# Redesigning an antibody Fv against IbaG

Target, acid stress protein IbaG: MKYKKIEKLLKINICLEQVFVSGENNHINIVVIGDVFIGMNQVKRQQLVYEPLMKYFSDETIHSINIEAYSLKEWKKNKLLK

Starting Fv: VH: EVQLLESGGGLVQPGGSLRLSCAASGFTVNDYWMGWVRQAPGKGLEWVSSIRPGVDVAYYADSVKGRFTISRDNSKNTLYLQMNSLRAEDTAVYYCAKMMPDGDNLAIDYWGQGTLVTVSS VL: DIQMTQSPSSLSASVGDRVTITCRASQYTDNPVNWYQQKPGKAPKLLIYSTDNLYSGVPSRFSGSGSGTDFTLTISSLQPEDFATYYCQQLDDLRFTFGQGTKVEIK

Modelled complex:
């Protein structure tokens, strides 16, 4: 439920091509892919993804959110190296 | 002021094609979720298609998937619906829709006046 | 896929009546519901978004409530301009589903 809700929230509020949400217990992993991130450093990317979560998603049981944000070109390169 | 002006409806034979246009003013089409909703004569509302802001990712009702294509032309601030392989059950008024996000929800905050598509032999 | 069933399909009411329209989702979801008004020959208009938020310019006699599978639109004191067809709508998995509509007619 919470992972599907986070995925929906991010898809609605950020210009993303793909969103993957996973995790265990109170630790959430988010991978987002979108050319909106081109020209953004990692701090800016984190802030962009965190903003709708902080504004619209409230779950006091979540202790950590890990965010990986890629452009489309970065994502294709990442998949080839792994 | 937000305005949506649909055009391109008309009478077409089964198997034919039409392209609907929605000229938008008062906002930038590429900044919002946009879509099409249809209404057969005397019937309720049926969602047809939506397109994401800023990216070329679209969604379709099962009844139109593979036959209809939603797109936009940002230079003209216009939304399109290409309708191929038309069937009698596609007969409806087609409304252009601008969507308003609210957290994990989308609502249609502006509707065009609609354009009539009639598919008849 | 989610289906939305409105009840009643139609009703007759007098000016000043309290009107309640219900909308039931076929499956439990954590999704909110939007409500629209449509008058004959006109495009729909948004009334309530995300279950209980009044859209800008909509009179305060309209209200929404609900959760889970059951949602309600209420008109506290029906006015002559409220005779229309009302639709609920839910967004699930980025697909829009409308109820079949409830026609509110003059008694």
């Amino acid at each position: 439920m919470k992972y599907k809700k986070i995925e929906k929230l991010l898809k609605i509020n950020i210009c993303l091509e793909q969103v993957f949400v996973s995790g265990e217990n109170n630790h959430i992993n988010i991978v987002v892919i979108g050319d909106v991130f081109i020209g953004m450093n990692q701090v800016k990317r984190q802030q962009l993804v965190y903003e709708p979560l902080m504004k619209y998603f409230s779950d006091e049981t979540i202790h950590s959110i890990n965010i990986e944000a890629y452009s489309l070109k970065e994502w294709k390169k990442n998949k080839l190296l792994k | 002021e937000v305005q949506l002006l649909e055009s391109g409806g008309g009478l077409v034979q089964p198997g034919g094609s039409l392209r609907l246009s929605c000229a938008a003013s008062g906002f930038t089409v590429n900044d919002y979720w946009m879509g099409w909703v249809r209404q057969a004569p005397g019937k309720g509302l049926e969602w047809v298609s939506s397109i994401r802001p800023g990216v070329d990712v679209a969604y379709y009702a099962d009844s139109v998937k593979g036959r209809f294509t939603i797109s936009r032309d940002n230079s003209k601030n216009t939304l399109y619906l290409q309708m191929n392989s038309l069937r009698a059950e596609d007969t409806a008024v087609y409304y252009c829709a601008k969507m308003m996000p609210d957290g994990d929800n989308l609502a249609i905050d502006y509707w065009g006046q609609g354009t009539l598509v009639t598919v008849s032999s | 896929d989610i289906q939305m069933t409105q009840s009643p399909s139609s009703l007759s009411a007098s000016v000043g009546d309290r009107v309640t329209i219900t909308c039931r989702a076929s499956q439990y979801t954590d999704n909110p519901v939007n409500w629209y008004q449509q008058k004959p020959g006109k495009a729909p208009k948004l009334l309530i978004y995300s279950t209980d938020n009044l859209y800008s310019g909509v009179p305060s006699r309209f209200s929404g409530s609900g959760s889970g599978t059951d949602f309600t639109l209420t008109i506290s004191s029906l006015q002559p301009e409220d005779f229309a067809t009302y639709y609920c709508q839910q967004l699930d998995d980025l697909r829009f589903t409308f109820g079949q509509g409830t026609k509110v007619e003059i008694k």

The site centered on a helical stretch of IbaG bearing Lys5, Lys8, Lys11 and Ile12, followed by a loop containing Ile14, Cys15 and Leu16. Antibody residues carry H: for the heavy chain or L: for the light, numbered sequentially along each chain; target residues have no prefix. All structures and binding effects here were predicted by computation, and none was measured.

## Trial 1: lysine in place of H:Arg52, leucine in place of H:Asp102, isoleucine in place of L:Leu91

In the starting design, the first reference, H:Arg52 of CDR-H2 lay against Lys11 and hydrogen-bonded to the Leu16 backbone. H:Asp102 of CDR-H3 grazed Tyr56, while L:Leu91 of CDR-L3 met Lys8 through packing and a backbone hydrogen bond. The variant was expected to be a much weaker binder and was dropped. It could not be placed reliably on the target, leaving the cause unclear.

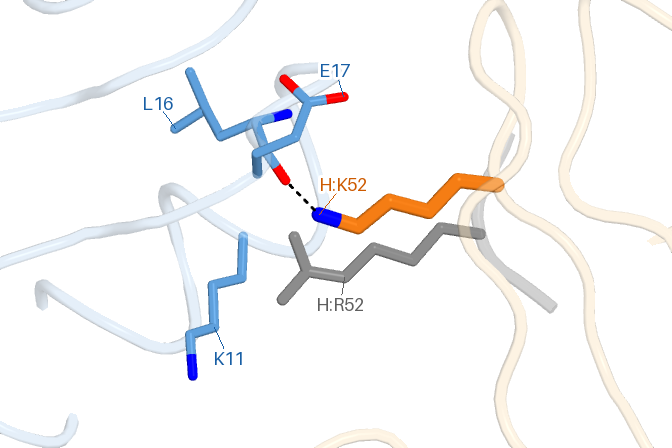
Lysine (orange) in place of H:Arg52 (gray), with target Lys11, Leu16 and Glu17 in blue. The close-ups each come from a single predicted structure, whose polar contacts are dashed; a bond that most other predictions lack is treated as absent in the text.

## Trial 2: glycine in place of H:Ala58, proline in place of H:Asp104, aspartate in place of L:Thr29

H:Asp104 in CDR-H3 had a salt bridge to Lys5, a backbone hydrogen bond to Lys8, and packing against Lys8 and Leu9. Neither H:Ala58 in CDR-H2 nor L:Thr29 in CDR-L1 touched the target consistently. The combination was computed to be favorable and became the reference.

H:Pro104 rested against Lys8 and Tyr56, and L:Asp29 made a backbone hydrogen bond to Lys8. Elsewhere, H:Arg52 gained a hydrogen bond to the Ile12 backbone and L:Asp93 a salt bridge to Lys11, while H:Val55 left Cys15. This trial alone could not apportion the credit.

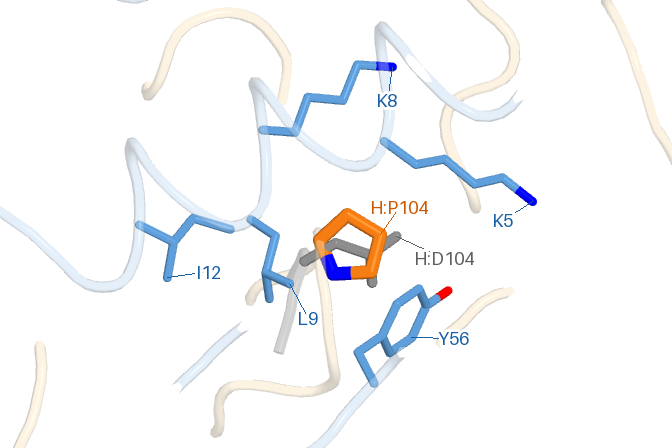
Proline in place of H:Asp104, with target Lys5, Lys8, Leu9 and Tyr56.

## Trial 3: aspartate in place of H:Pro104

This reversal removed the proline lying against Lys8 and Tyr56. It was computed to be about neutral, and proline stayed. Aspartate recovered the Lys5 salt bridge and touched Lys5, Lys8 and Leu9, suggesting that the two residues offered different contacts of similar worth.

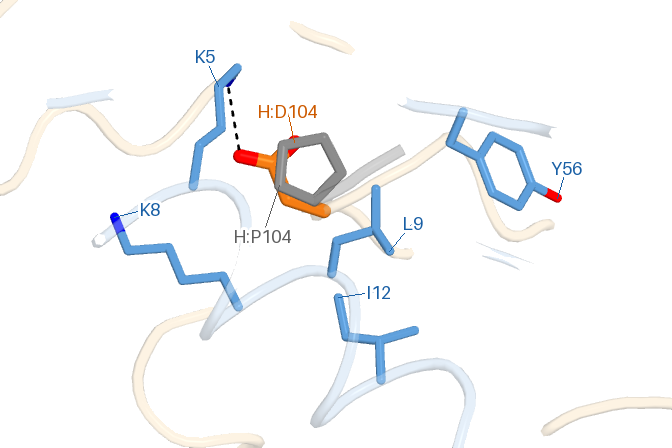
Aspartate in place of H:Pro104, with target Lys5, Lys8, Leu9 and Tyr56.

## Trial 4: leucine in place of H:Val57, tyrosine in place of L:Asn31, aspartate in place of L:Leu94

H:Val57 in CDR-H2 had touched Cys15, L:Asn31 in CDR-L1 had hydrogen-bonded to Lys8, and L:Leu94 in CDR-L3 had covered Lys11 and Ile12. Computed to be strongly unfavorable, the changes were discarded. No dependable complex emerged. Crowding Lys8 or putting charge beside the nonpolar Ile12 may have contributed.

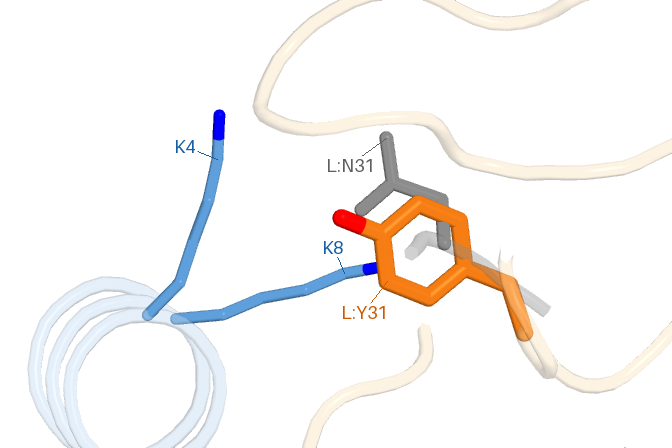
Tyrosine in place of L:Asn31, with target Lys4 and Lys8.

## Trial 5: serine in place of H:Gly103

This CDR-H3 glycine only brushed Leu9, Ile12 and Tyr56. The serine variant was expected to be a weaker binder, so glycine remained. Its position on the target was uncertain, but the loop may have lacked room for a side chain or needed glycine's backbone freedom.

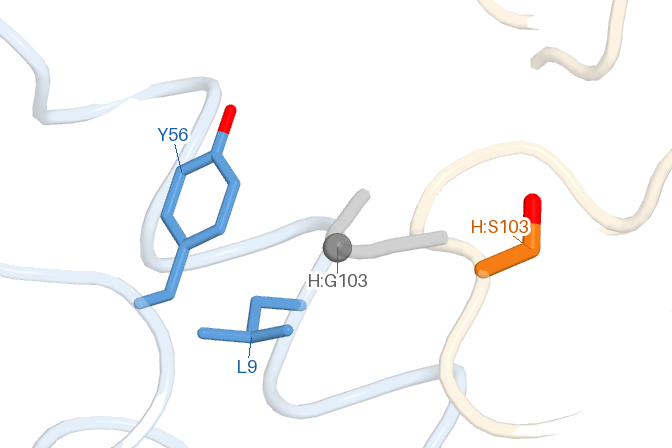
Serine in place of H:Gly103, overlaid on the earlier design's pose with target Leu9 and Tyr56.

## Trial 6: arginine in place of L:Tyr28, tyrosine in place of L:Asn31, lysine in place of L:Leu94

L:Tyr28 in CDR-L1 had no lasting contact, whereas L:Asn31 bonded to Lys8 and L:Leu94 met Lys11 and Ile12. A much weaker binder was predicted, and the reference stood. Without a trustworthy structure, repulsion between the added positive charges and the target's lysines was only a possibility. Tyrosine at L:31, shared with trial 4, was another suspect.

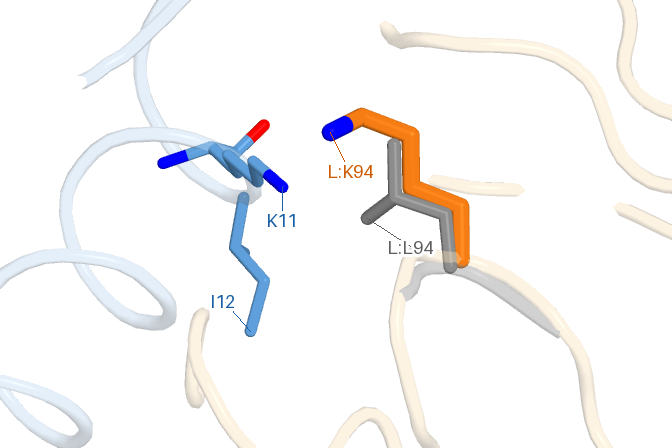
Lysine in place of L:Leu94, overlaid on the earlier design's pose with target Lys11 and Ile12.

## Trial 7: lysine in place of H:Arg52

In the reference, this arginine hydrogen-bonded to the backbones of Lys11, Ile12 and Ile14 and leaned on Cys15. The change was computed to be unfavorable and was not kept.

Lysine retained the Lys11 and Ile14 bonds and touched Cys15 and Leu16, but missed Ile12. The contacts of H:Val57 with Cys15, L:Asp29 with Lys8 and L:Asp93 with Lys11 also disappeared, although H:Val55 reached Glu17 and H:Gly103 bonded to Asn13 and Tyr56. Since charge was conserved, arginine's broader array of hydrogen-bond donors probably mattered.

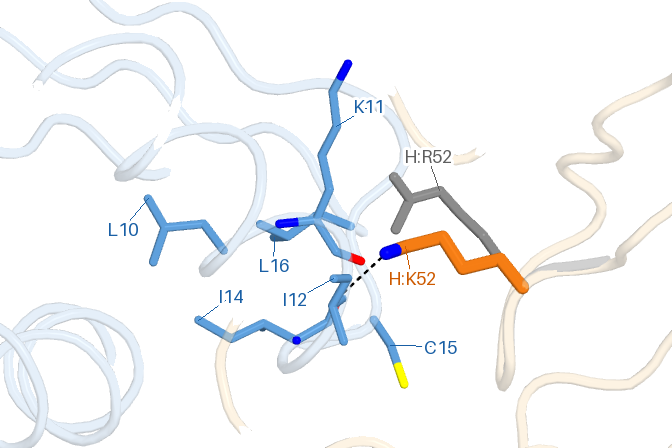
Lysine in place of H:Arg52, with the old binder overlaid on the new pose beside target Leu10 through Leu16.

## Trial 8: methionine in place of L:Leu91

The leucine now sat against Ile12. Predicted binding was essentially unchanged, and leucine was retained. Methionine touched Ile12 too, so either nonpolar side chain apparently sufficed.

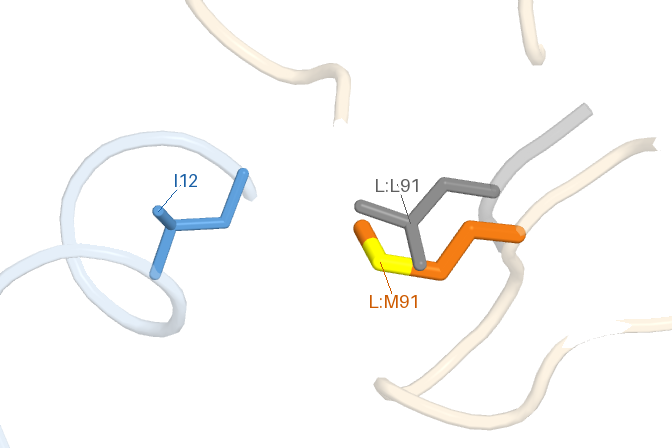
Methionine in place of L:Leu91, with target Ile12.

## Trial 9: threonine in place of H:Val57, tyrosine in place of H:Asp102, asparagine in place of L:Asp29

H:Val57 contacted Cys15, H:Asp102 had no stable target partner, and L:Asp29 made its backbone hydrogen bond to Lys8. The set was computed to be highly unfavorable and was abandoned. Its binding geometry was unresolved. Removing two negative charges against a lysine-rich site was a plausible cost, though no change was isolated.

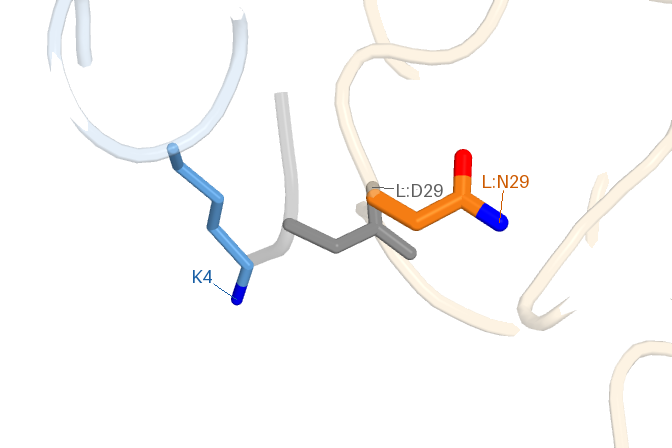
Asparagine in place of L:Asp29, with target Lys4.

## Trial 10: valine in place of H:Pro101

This CDR-H3 proline had made no persistent contact. With valine, the Fv was expected to be a stronger binder, and it became the reference. H:Val101 packed against Ile12, and H:Val55 regained Cys15. The branched side chain likely extended the nonpolar surface around Ile12, though releasing proline's backbone constraint may also have helped.

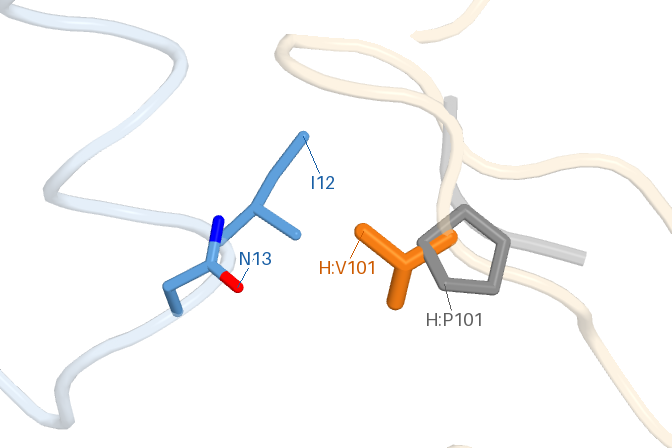
Valine in place of H:Pro101, with target Ile12 and Asn13.

## Trial 11: tyrosine in place of H:Leu106, valine in place of L:Leu94

Both leucines, from CDR-H3 and CDR-L3, pressed against Ile12. The pair of changes was computed to be unfavorable and was set aside. Tyrosine still met Ile12 and H:Gly103 gained a backbone hydrogen bond to Asn13, but the shorter valine scarcely reached Ile12. Looser packing was a likely cause, with tyrosine's bulk not excluded.

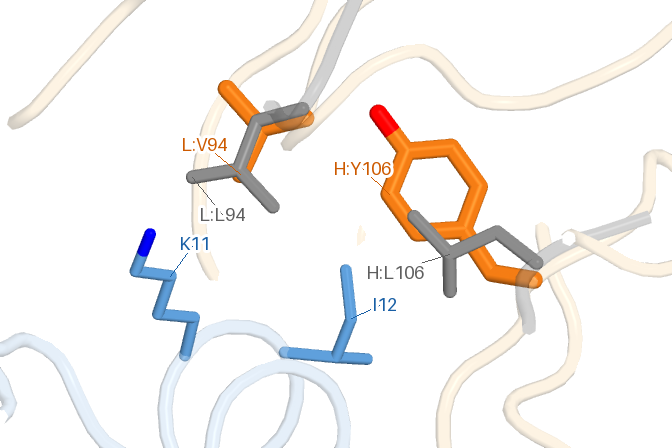
Tyrosine in place of H:Leu106 and valine in place of L:Leu94, with target Lys11 and Ile12.

## Trial 12: methionine in place of H:Arg52 and H:Val101, leucine in place of L:Asp30

H:Arg52 held the backbones of Lys11, Ile12 and Ile14 and touched Cys15. H:Val101 met Ile12, and L:Asp30 in CDR-L1 met Met1. The resulting design was expected to be a far weaker binder and went no further.

H:Met52 lay against Ile14 and Cys15 without hydrogen bonds, H:Met101 kept Ile12, and L:Leu30 touched Lys4. L:Asp92 gained a salt bridge to Lys8, but L:Asp29 lost Lys8 and L:Leu91 lost Ile12. Losing arginine's bonds probably contributed, in line with trial 7.

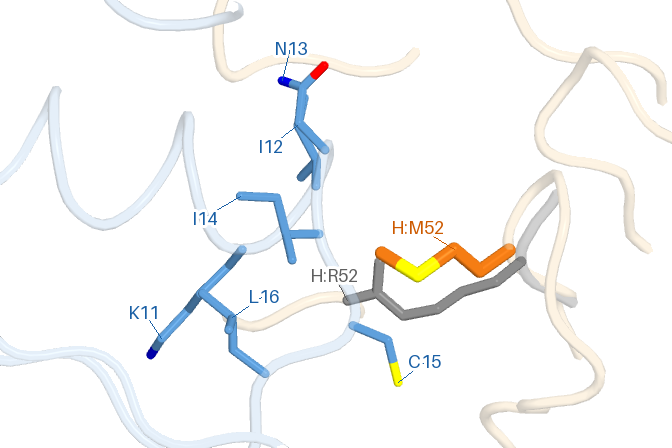
Methionine in place of H:Arg52, with target Lys11 through Leu16.

## Trial 13: threonine in place of H:Gly103 and L:Tyr28

The glycine skimmed Leu9, Ile12, Asn13 and Tyr56, and the tyrosine now rested on Met1. These changes were computed to be strongly unfavorable, leaving the reference intact. No reliable arrangement was found. As with serine, a side chain at H:103 may have fitted poorly, but losing the tyrosine could also have mattered.

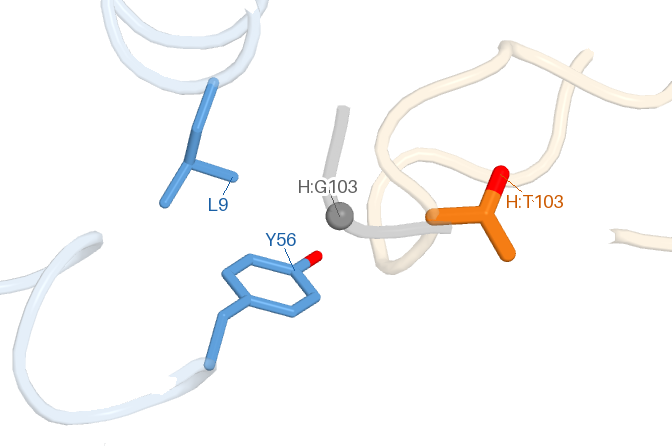
Threonine in place of H:Gly103, with target Leu9 and Tyr56.

## Trial 14: aspartate in place of H:Pro104, threonine in place of L:Asp29

Both changes restored starting residues. The proline had contacted Lys5, Lys8, Leu9 and Tyr56, and L:Asp29 had bonded to Lys8. A weaker binder was expected, so neither was adopted.

H:Asp104 formed a salt bridge with Lys5 and touched Lys8 and Leu9, while L:Thr29 made no consistent contact and H:Trp33 lost its packing against Ile12. Because the H:104 reversal alone had been neutral, albeit in an earlier reference, losing L:Asp29 was the likelier cause.

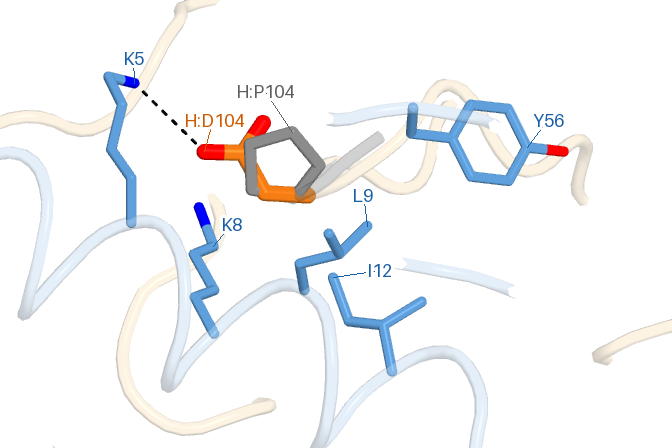
Aspartate in place of H:Pro104, with target Lys5, Lys8, Leu9 and Tyr56.

## Trial 15: tyrosine in place of H:Met100, aspartate in place of L:Pro32

Neither the CDR-H3 methionine nor the CDR-L1 proline had engaged the target steadily. Together the changes were computed to be favorable and were carried forward.

H:Tyr100 likewise lacked a steady contact, but L:Asp32 formed a salt bridge with Lys5. L:Asp29 gained one with Lys8, and L:Asp30 added packing and a backbone hydrogen bond to Lys5. A more acidic CDR-L1 plausibly suited these lysines, although an indirect effect of tyrosine remained possible.

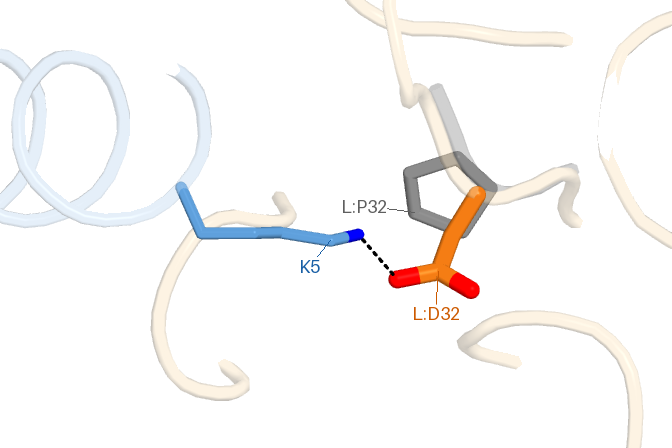
Aspartate in place of L:Pro32, with target Lys5.

## The resulting design

Best design overall: VH: EVQLLESGGGLVQPGGSLRLSCAASGFTVNDYWMGWVRQAPGKGLEWVSSIRPGVDVGYYADSVKGRFTISRDNSKNTLYLQMNSLRAEDTAVYYCAKMYVDGPNLAIDYWGQGTLVTVSS VL: DIQMTQSPSSLSASVGDRVTITCRASQYDDNDVNWYQQKPGKAPKLLIYSTDNLYSGVPSRFSGSGSGTDFTLTISSLQPEDFATYYCQQLDDLRFTFGQGTKVEIK

It carried H:Gly58, H:Tyr100, H:Val101, H:Pro104, L:Asp29 and L:Asp32. Its interface was modelled with confidence, and it was expected to be a much stronger binder than the starting Fv.

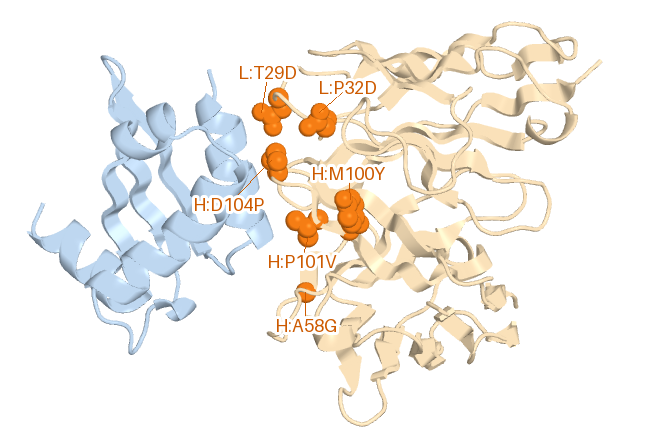
The whole final complex, with the target pale blue, the binder pale orange and the changed side chains as orange spheres.

## What the predictions favored

The predictions favored a nonpolar enclosure for Ile12, built from H:Trp33, H:Val101, H:Leu106, L:Leu91 and L:Leu94, with H:Val55 and H:Val57 against Cys15. They preferred arginine at H:52, bonding to the target backbone where the helix ended. Acidic side chains suited the lysines: L:Asp29 paired with Lys4 and Lys8, L:Asp32 with Lys5, L:Asp92 with Lys8 and L:Asp93 with Lys11, supported by the hydrogen bond from L:Asn31 to Lys8.

Methionine was tolerated at L:91, as was aspartate at H:104. The clearest things to avoid were replacing H:Arg52 and adding a side chain at H:Gly103. On the less certain evidence of combined changes, the predictions also disfavored tyrosine at L:31, shorter or charged residues at L:94, and removing negative charge from CDR-L1.